Nanobody substitutions against a nuclear transport factor 2 family protein

The target is a nuclear transport factor 2 family protein from Actinomycetes: MTDHSTPQDSTTAGGLFGGGGHVGGGATGGTRAAAHTGPDTDTAIVAARSAQLYYRYARAVDDHDYEALRAMVTDDVKMTRADGTREGVEAFLDVYRAFTAQAIPSSKHVVTNILATRAAAGEIHTQAYFEASMFGVESTRVIVGHYDDIHVERDGRLLLAHKIITVDRVLTLPAAEASYVNVGSTAAADGADA

The starting nanobody, numbered sequentially along its chain, is: QVQLVESGGGLVQPGGSLRLSCAASGFTISRRAMSWVRQAPGEGFEWVSSIVGDIIFYDGDSAKGRFTTSRDDAKNTLYLQMSNLQPEDTGVYYCATSDDAFLPWYPTSWGQGTQVTVSS

This is the structural model for those sequences.
Amino acid sequence: MTDHSTPQDSTTAGGLFGGGGHVGGGATGGTRAAAHTGPDTDTAIVAARSAQLYYRYARAVDDHDYEALRAMVTDDVKMTRADGTREGVEAFLDVYRAFTAQAIPSSKHVVTNILATRAAAGEIHTQAYFEASMFGVESTRVIVGHYDDIHVERDGRLLLAHKIITVDRVLTLPAAEASYVNVGSTAAADGADA
Amino acid sequence: QVQLVESGGGLVQPGGSLRLSCAASGFTISRRAMSWVRQAPGEGFEWVSSIVGDIIFYDGDSAKGRFTTSRDDAKNTLYLQMSNLQPEDTGVYYCATSDDAFLPWYPTSWGQGTQVTVSS
């Protein structure tokens, strides 16, 4: 828990301080915003806003929603992976367009352990873990890694300016059992017992 | 068995051109991430490009605009067209593949490489 080296008992506030679990809204009825948010309260607000951006990103990737992804990034967004850095919205989107629906019928990106620190004016440096399950026909691949992202404020909105993706492990599992019923598909169970 | 065989390297003068080929066998290259990676003498590996599906990714300012990556699916062959070569482009060029189309930087197989020497 390095960037909260000021340990906050594993939460930004024991009781979701400074507006509870909601983002963008302080407690109603007060003028406390004029007294400058203290470091702990500011940290909690920044973390909550960055987490929402991470969650919208993860859902947009899983939903193949390129317009949502476009709306989340700056015009000069960068993405860095082990194979280099790309700049610009179209280069950013091309990373996700390279995935084909045929190879990965569905996926789930889970983002957790989000730390966020205000840096330069309007810049927020973040760290997060991710786990992305790719449910293929022959196998399931689980990609475990972390993001080191820069989020920036533009007119009251938080946008992604730089995404740095590090893959720590790739797990290969058997194909997921299809024990749920999908309309138009066969419910599956292992072996002779369903 | 996965095999990658690079060819087309050689000695060229600065400003010259080369076309590298990577013949793949044991898998269908259009279903994997394919990459060109180079290593200058005494240096680490540097990614040059990747192709995933129909999308081509280039890295690095040094190769910007001078290199073109393409694929011939009927011949199962990856190409790197290099133009305006400079001495700093000297090195061994490798073809690499990943089992995962979404992880081009995590290759599972490499070719033996082909030498490119740009001599002034």

All structures here are computed, and each statement about binding is a prediction drawn from a modeled interface rather than a measurement.

1. What does D100E/F102D, in the nanobody's CDR3, do to the starting design? The predicted effect is negative. Originally, D100 forms a salt bridge with target R141, while F102 lies against target F99, I104, M134, R141 and I143. The variant cannot be placed reliably on the target. Glutamate keeps the charge at 100, so putting aspartate on a largely hydrophobic patch is the likelier problem, though the substitutions are not tested separately.

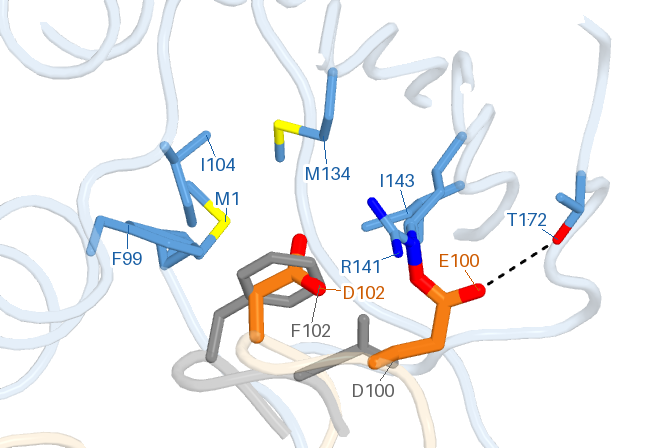
D100E/F102D near target F99, I104, M134, R141 and I143, with old side chains gray, new ones orange and target residues blue. Dashes in these pictures mark polar contacts in a single prediction; a bond that most other predictions lack is treated as absent in the text.

2. How does F57E/W105Q, spanning CDR2 and CDR3, compare with the start? It has a negative predicted effect, and its binding position is uncertain. Nanobody F57 rests on target R86, D94, V95 and A98, and W105 covers target R81, A82, D83 and V167. Trading both rings for polar groups probably sacrifices packing, and E57 may also be repelled by target D94.

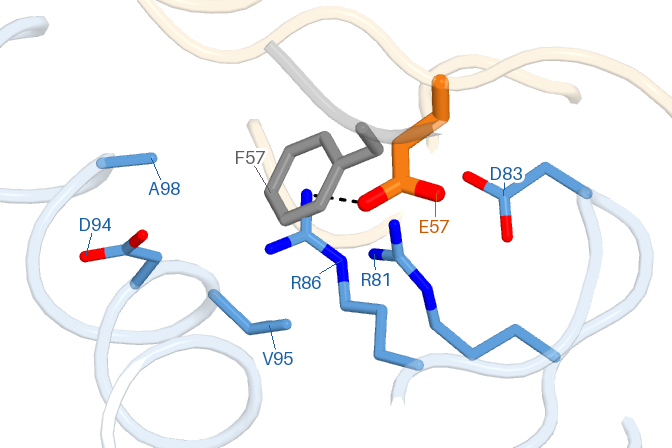
F57E with target R81, R86, D94, V95 and A98.

3. What follows from S50R in CDR2 together with L103Y in CDR3? The effect is predicted to be negative. Nanobody S50 only grazes target D83, and L103 makes hydrophobic contact with target I143 and V170. Arginine might seem a natural partner for D83, but no dependable complex emerges. Either larger side chain could be crowding its site.

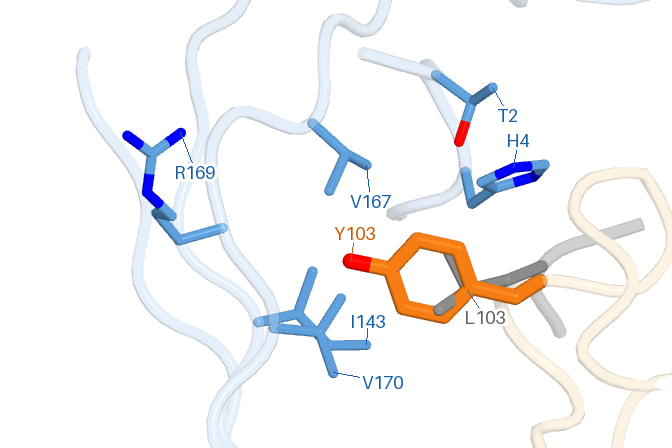
L103Y with target I143, V167, R169 and V170.

4. What if F57E is combined with F102D? For this pair the predicted effect is negative, with no trustworthy placement. Both nanobody phenylalanines cover nonpolar target surface, including V95 and A98 for F57 and M134 and I143 for F102. Carboxylates are costly to strip of water, and the neighboring target arginines apparently do not compensate.

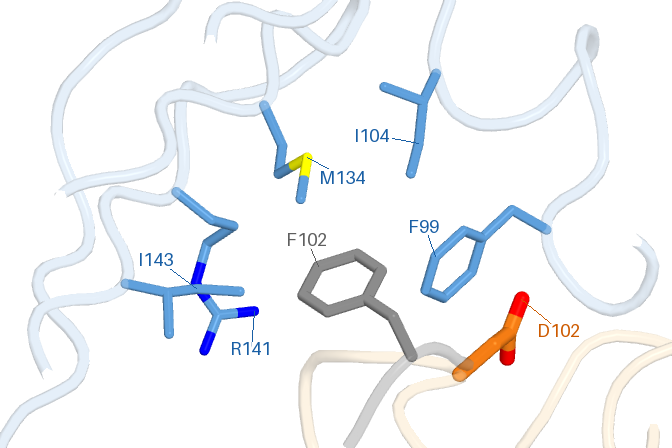
F102D, overlaid on the earlier pose, with target F99, I104, M134, R141 and I143.

5. How does CDR3 respond to P104K/Y106F? The prediction is a negative effect. Nanobody P104 lightly touches target R81 and D83, and Y106 has no consistent target contact, so the old contacts explain little, and the new pose is unresolved. Proline may be holding the loop in shape for its neighbors L103 and W105.

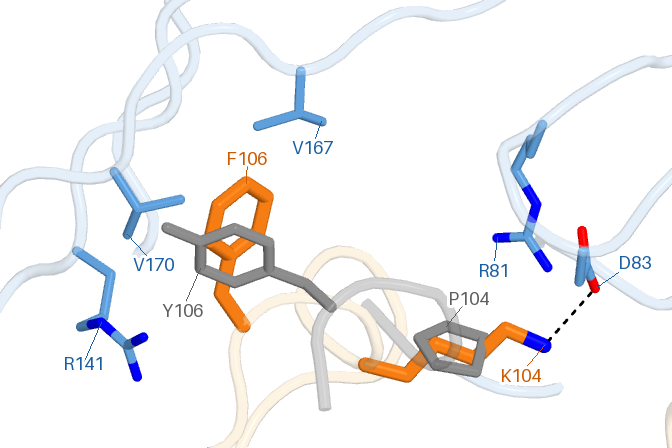
P104K/Y106F with target R81, D83, R141, V167 and V170.

6. Both positions stay hydrophobic in F57W/F102L, so what happens? The predicted effect comes out negative, without a settled pose. Tryptophan adds bulk where nanobody F57 meets target V95 and A98, while leucine offers less surface than F102 to the patch around target M134. Shape seems to matter as well as hydrophobicity, though either substitution could be responsible.

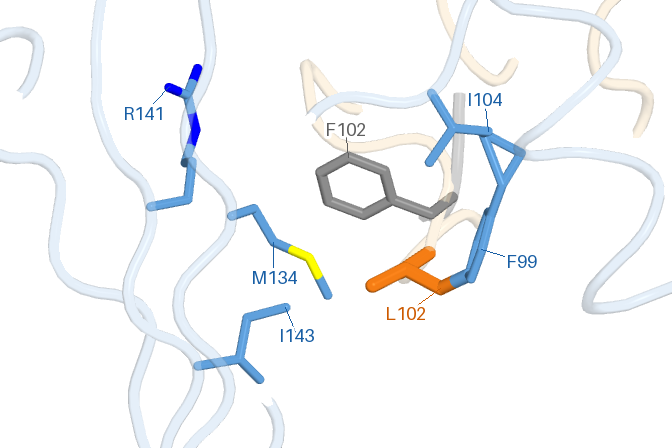
F102L with target F99, I104, M134, R141 and I143.

7. What does Y58F alone do in CDR2? The predicted effect is essentially neutral, and the start remains the current lead. Neither tyrosine nor phenylalanine makes lasting contact with the target here, so removing the hydroxyl presumably costs and gains little.

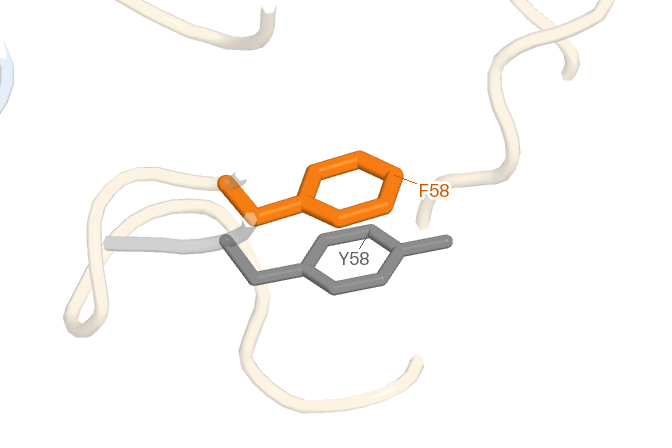
Y58F, with no target residue near enough to be drawn.

8. And S50G on its own, also in CDR2? Its predicted effect is negative, and the model no longer places the nanobody with confidence. Serine's faint contact with target D83 hardly accounts for this. Glycine removes the hydroxyl and frees the backbone, so S50 may support the local structure.

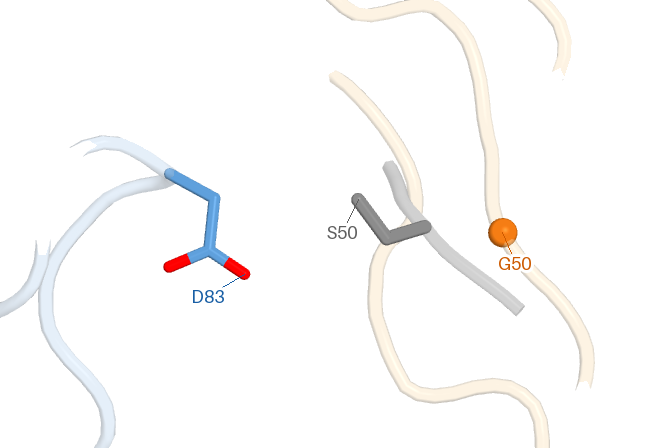
S50G beside target D83.

9. What comes of the single CDR2 substitution F57I? The predicted effect is strongly positive, and this design becomes the current lead. In place of phenylalanine's packing on target R86, D94, V95 and A98, I57 makes a backbone hydrogen bond to R86. Nanobody Y58 now joins the interface, resting on target D83 and G84 and hydrogen bonding to the D83 backbone. Since isoleucine's side chain cannot form such bonds, the likely explanation is that removing the ring lets this stretch of CDR2 settle closer.

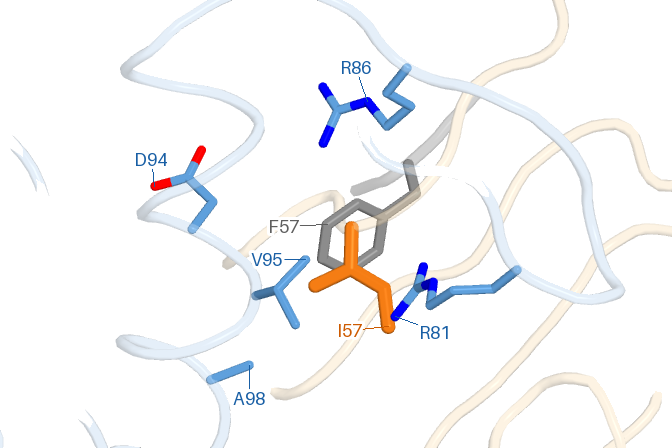
F57I with target R81, R86, D94, V95 and A98.

10. With I57 in place, what does Y58D/F102V, in CDR2 and CDR3, bring? A large negative effect is predicted, along with an uncertain pose. In the current lead, Y58 lies across target D83, G84 and R86 and bonds to the D83 backbone, while F102 covers target F99, I104, M134 and I143. Aspartate would put like charges together near D83, and valine is probably too short to replace the ring.

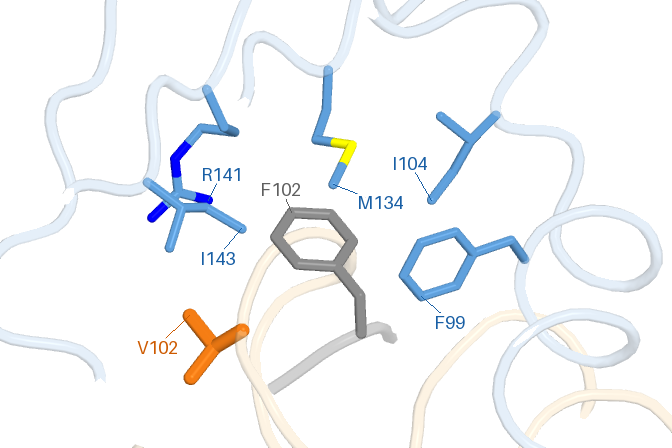
F102V, overlaid on the earlier pose, with target F99, I104, M134, R141 and I143.

11. How does the current lead fare with A33L in CDR1 and A101V in CDR3? The predicted effect is positive, and both substitutions are carried forward. Nanobody position 33 goes from no regular contact to brushing target Q102. Yet V101 touches Q102 more lightly than alanine did, and nanobody F102 loses contact with target I143. These contacts do not explain the gain, and neither substitution can be credited alone.

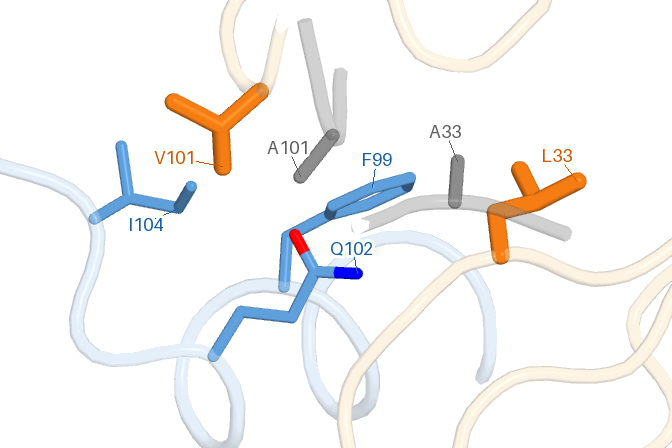
A33L/A101V with target F99, Q102 and I104.

12. What is the result of R31L in CDR1 with F102Q in CDR3? Here the predicted effect is strongly negative, and no reliable arrangement is found. In the current lead, R31 makes a backbone hydrogen bond with target Q102, and F102 sits against target P105, M134 and R141. Leucine could in principle keep a backbone bond, which casts more suspicion on replacing the ring with a polar amide.

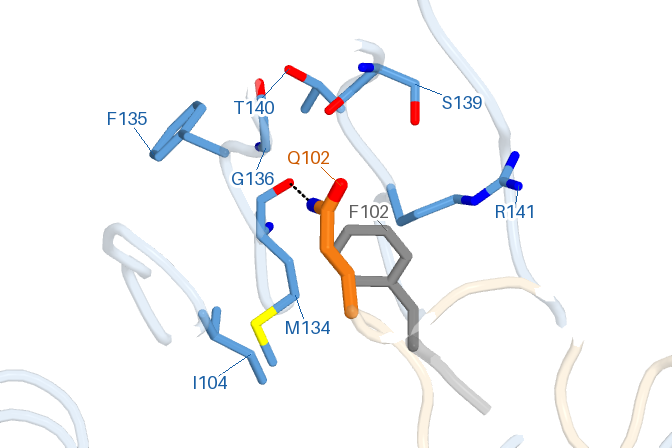
F102Q with target I104, M134, S139 and R141.

13. What about S50A/F102H, in CDR2 and CDR3? This design has a large negative predicted effect and no well-defined pose. Nanobody S50 now hydrogen bonds to target D83, which alanine's side chain cannot do. Histidine keeps a ring at 102, but a smaller, more polar one that probably suits target P105 and M134 less well. Both changes may contribute.

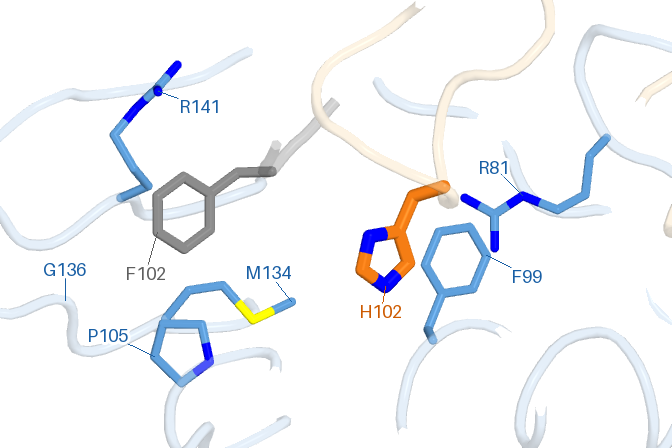
F102H, overlaid on the earlier pose, with target F99, P105, M134 and R141.

14. How does I57Q/Y58F in CDR2 compare with the current lead? Its predicted effect is positive, making it the new lead. Q57 keeps isoleucine's backbone bond to target R86 and contact with V95, while adding hydrogen bonds to target R81 and the V95 backbone and contact with A98. F58 gives up the bond to the target D83 backbone but still covers D83, G84 and R86. Elsewhere, nanobody V52 reaches target A101, F102 regains target I143, and Y106 loses contact with target V167. Glutamine's amide, able both to donate and accept hydrogen bonds, plausibly drives the gain. However, the earlier neutral Y58F was tested with position 58 outside the interface, so it does not settle the credit.

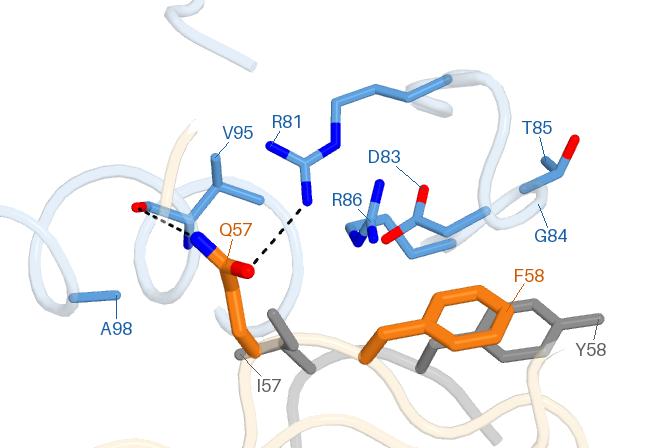
I57Q/Y58F with target R81, D83, G84, R86, V95 and A98.

15. What happens with D99L/V101A in CDR3? The predicted effect is strongly negative. In the current lead, D99 and V101 make backbone hydrogen bonds with target Q102, and V101 also nestles against target A98, F99 and Q102. Both bonds disappear, with L99 only skimming target Q102, I104, S139 and R141, and nanobody A101 retaining just A98 and F99. The nanobody shifts, and although its W47 gains contact with target R86, Q57 loses its hydrogen bonds. This suggests that CDR3 helps position CDR2.

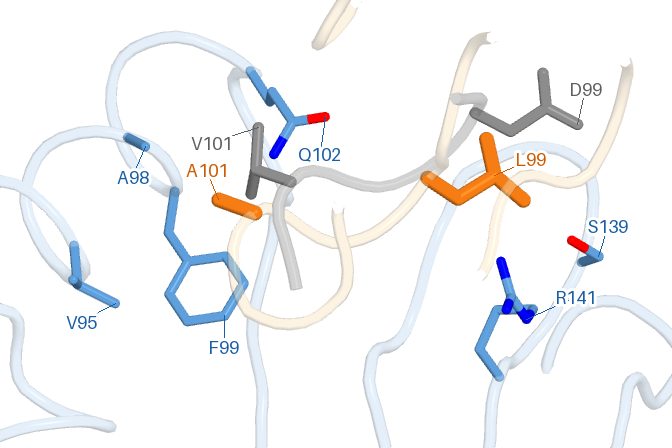
D99L/V101A with target A98, F99, Q102, S139 and R141.

The best design overall is design 14, which differs from the start by A33L/F57Q/Y58F/A101V. Its interface is modeled with confidence, and the combined predicted effect is strongly positive. Its sequence is: QVQLVESGGGLVQPGGSLRLSCAASGFTISRRLMSWVRQAPGEGFEWVSSIVGDIIQFDGDSAKGRFTTSRDDAKNTLYLQMSNLQPEDTGVYYCATSDDVFLPWYPTSWGQGTQVTVSS

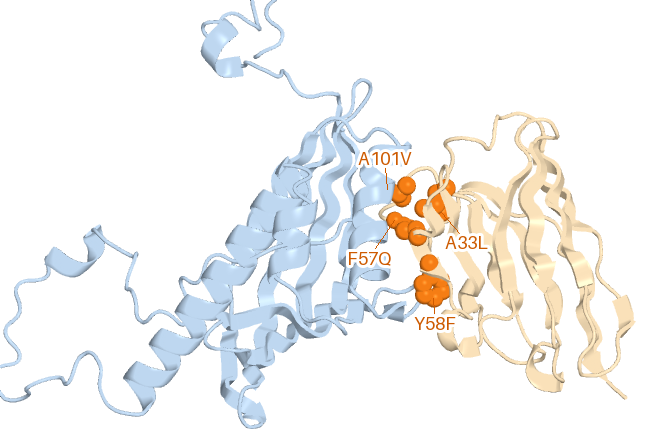
The final complex, with the target pale blue, the nanobody pale orange and side chains that differ from the start as orange spheres.

Against this target, the predictions favor a hydrophobic CDR3 edged with polar contacts. Nanobody F102 covers target F99, I104, M134, R141 and I143, L103 meets target V167 and V170, and P104 and W105 sit by target R81 and D83. Beside them, nanobody D100 supplies a negative charge for target R141, while D99 and V101 make backbone bonds with target Q102.

In CDR2, the predictions favor isoleucine or glutamine over phenylalanine at 57, with glutamine bonding to target R81, R86 and V95 in the best design. They also favor an aromatic ring at 58 over target D83, G84 and R86, and serine at 50. Aliphatic V52 and I55 cover the target helix around A98.

The predictions disfavor acidic residues at nanobody positions 57, 58 and 102, replacing S50, and any tested substitute for F102, whether charged, polar or aliphatic. Of these warnings, only S50G rests on a single substitution, and the others are inferred from paired changes.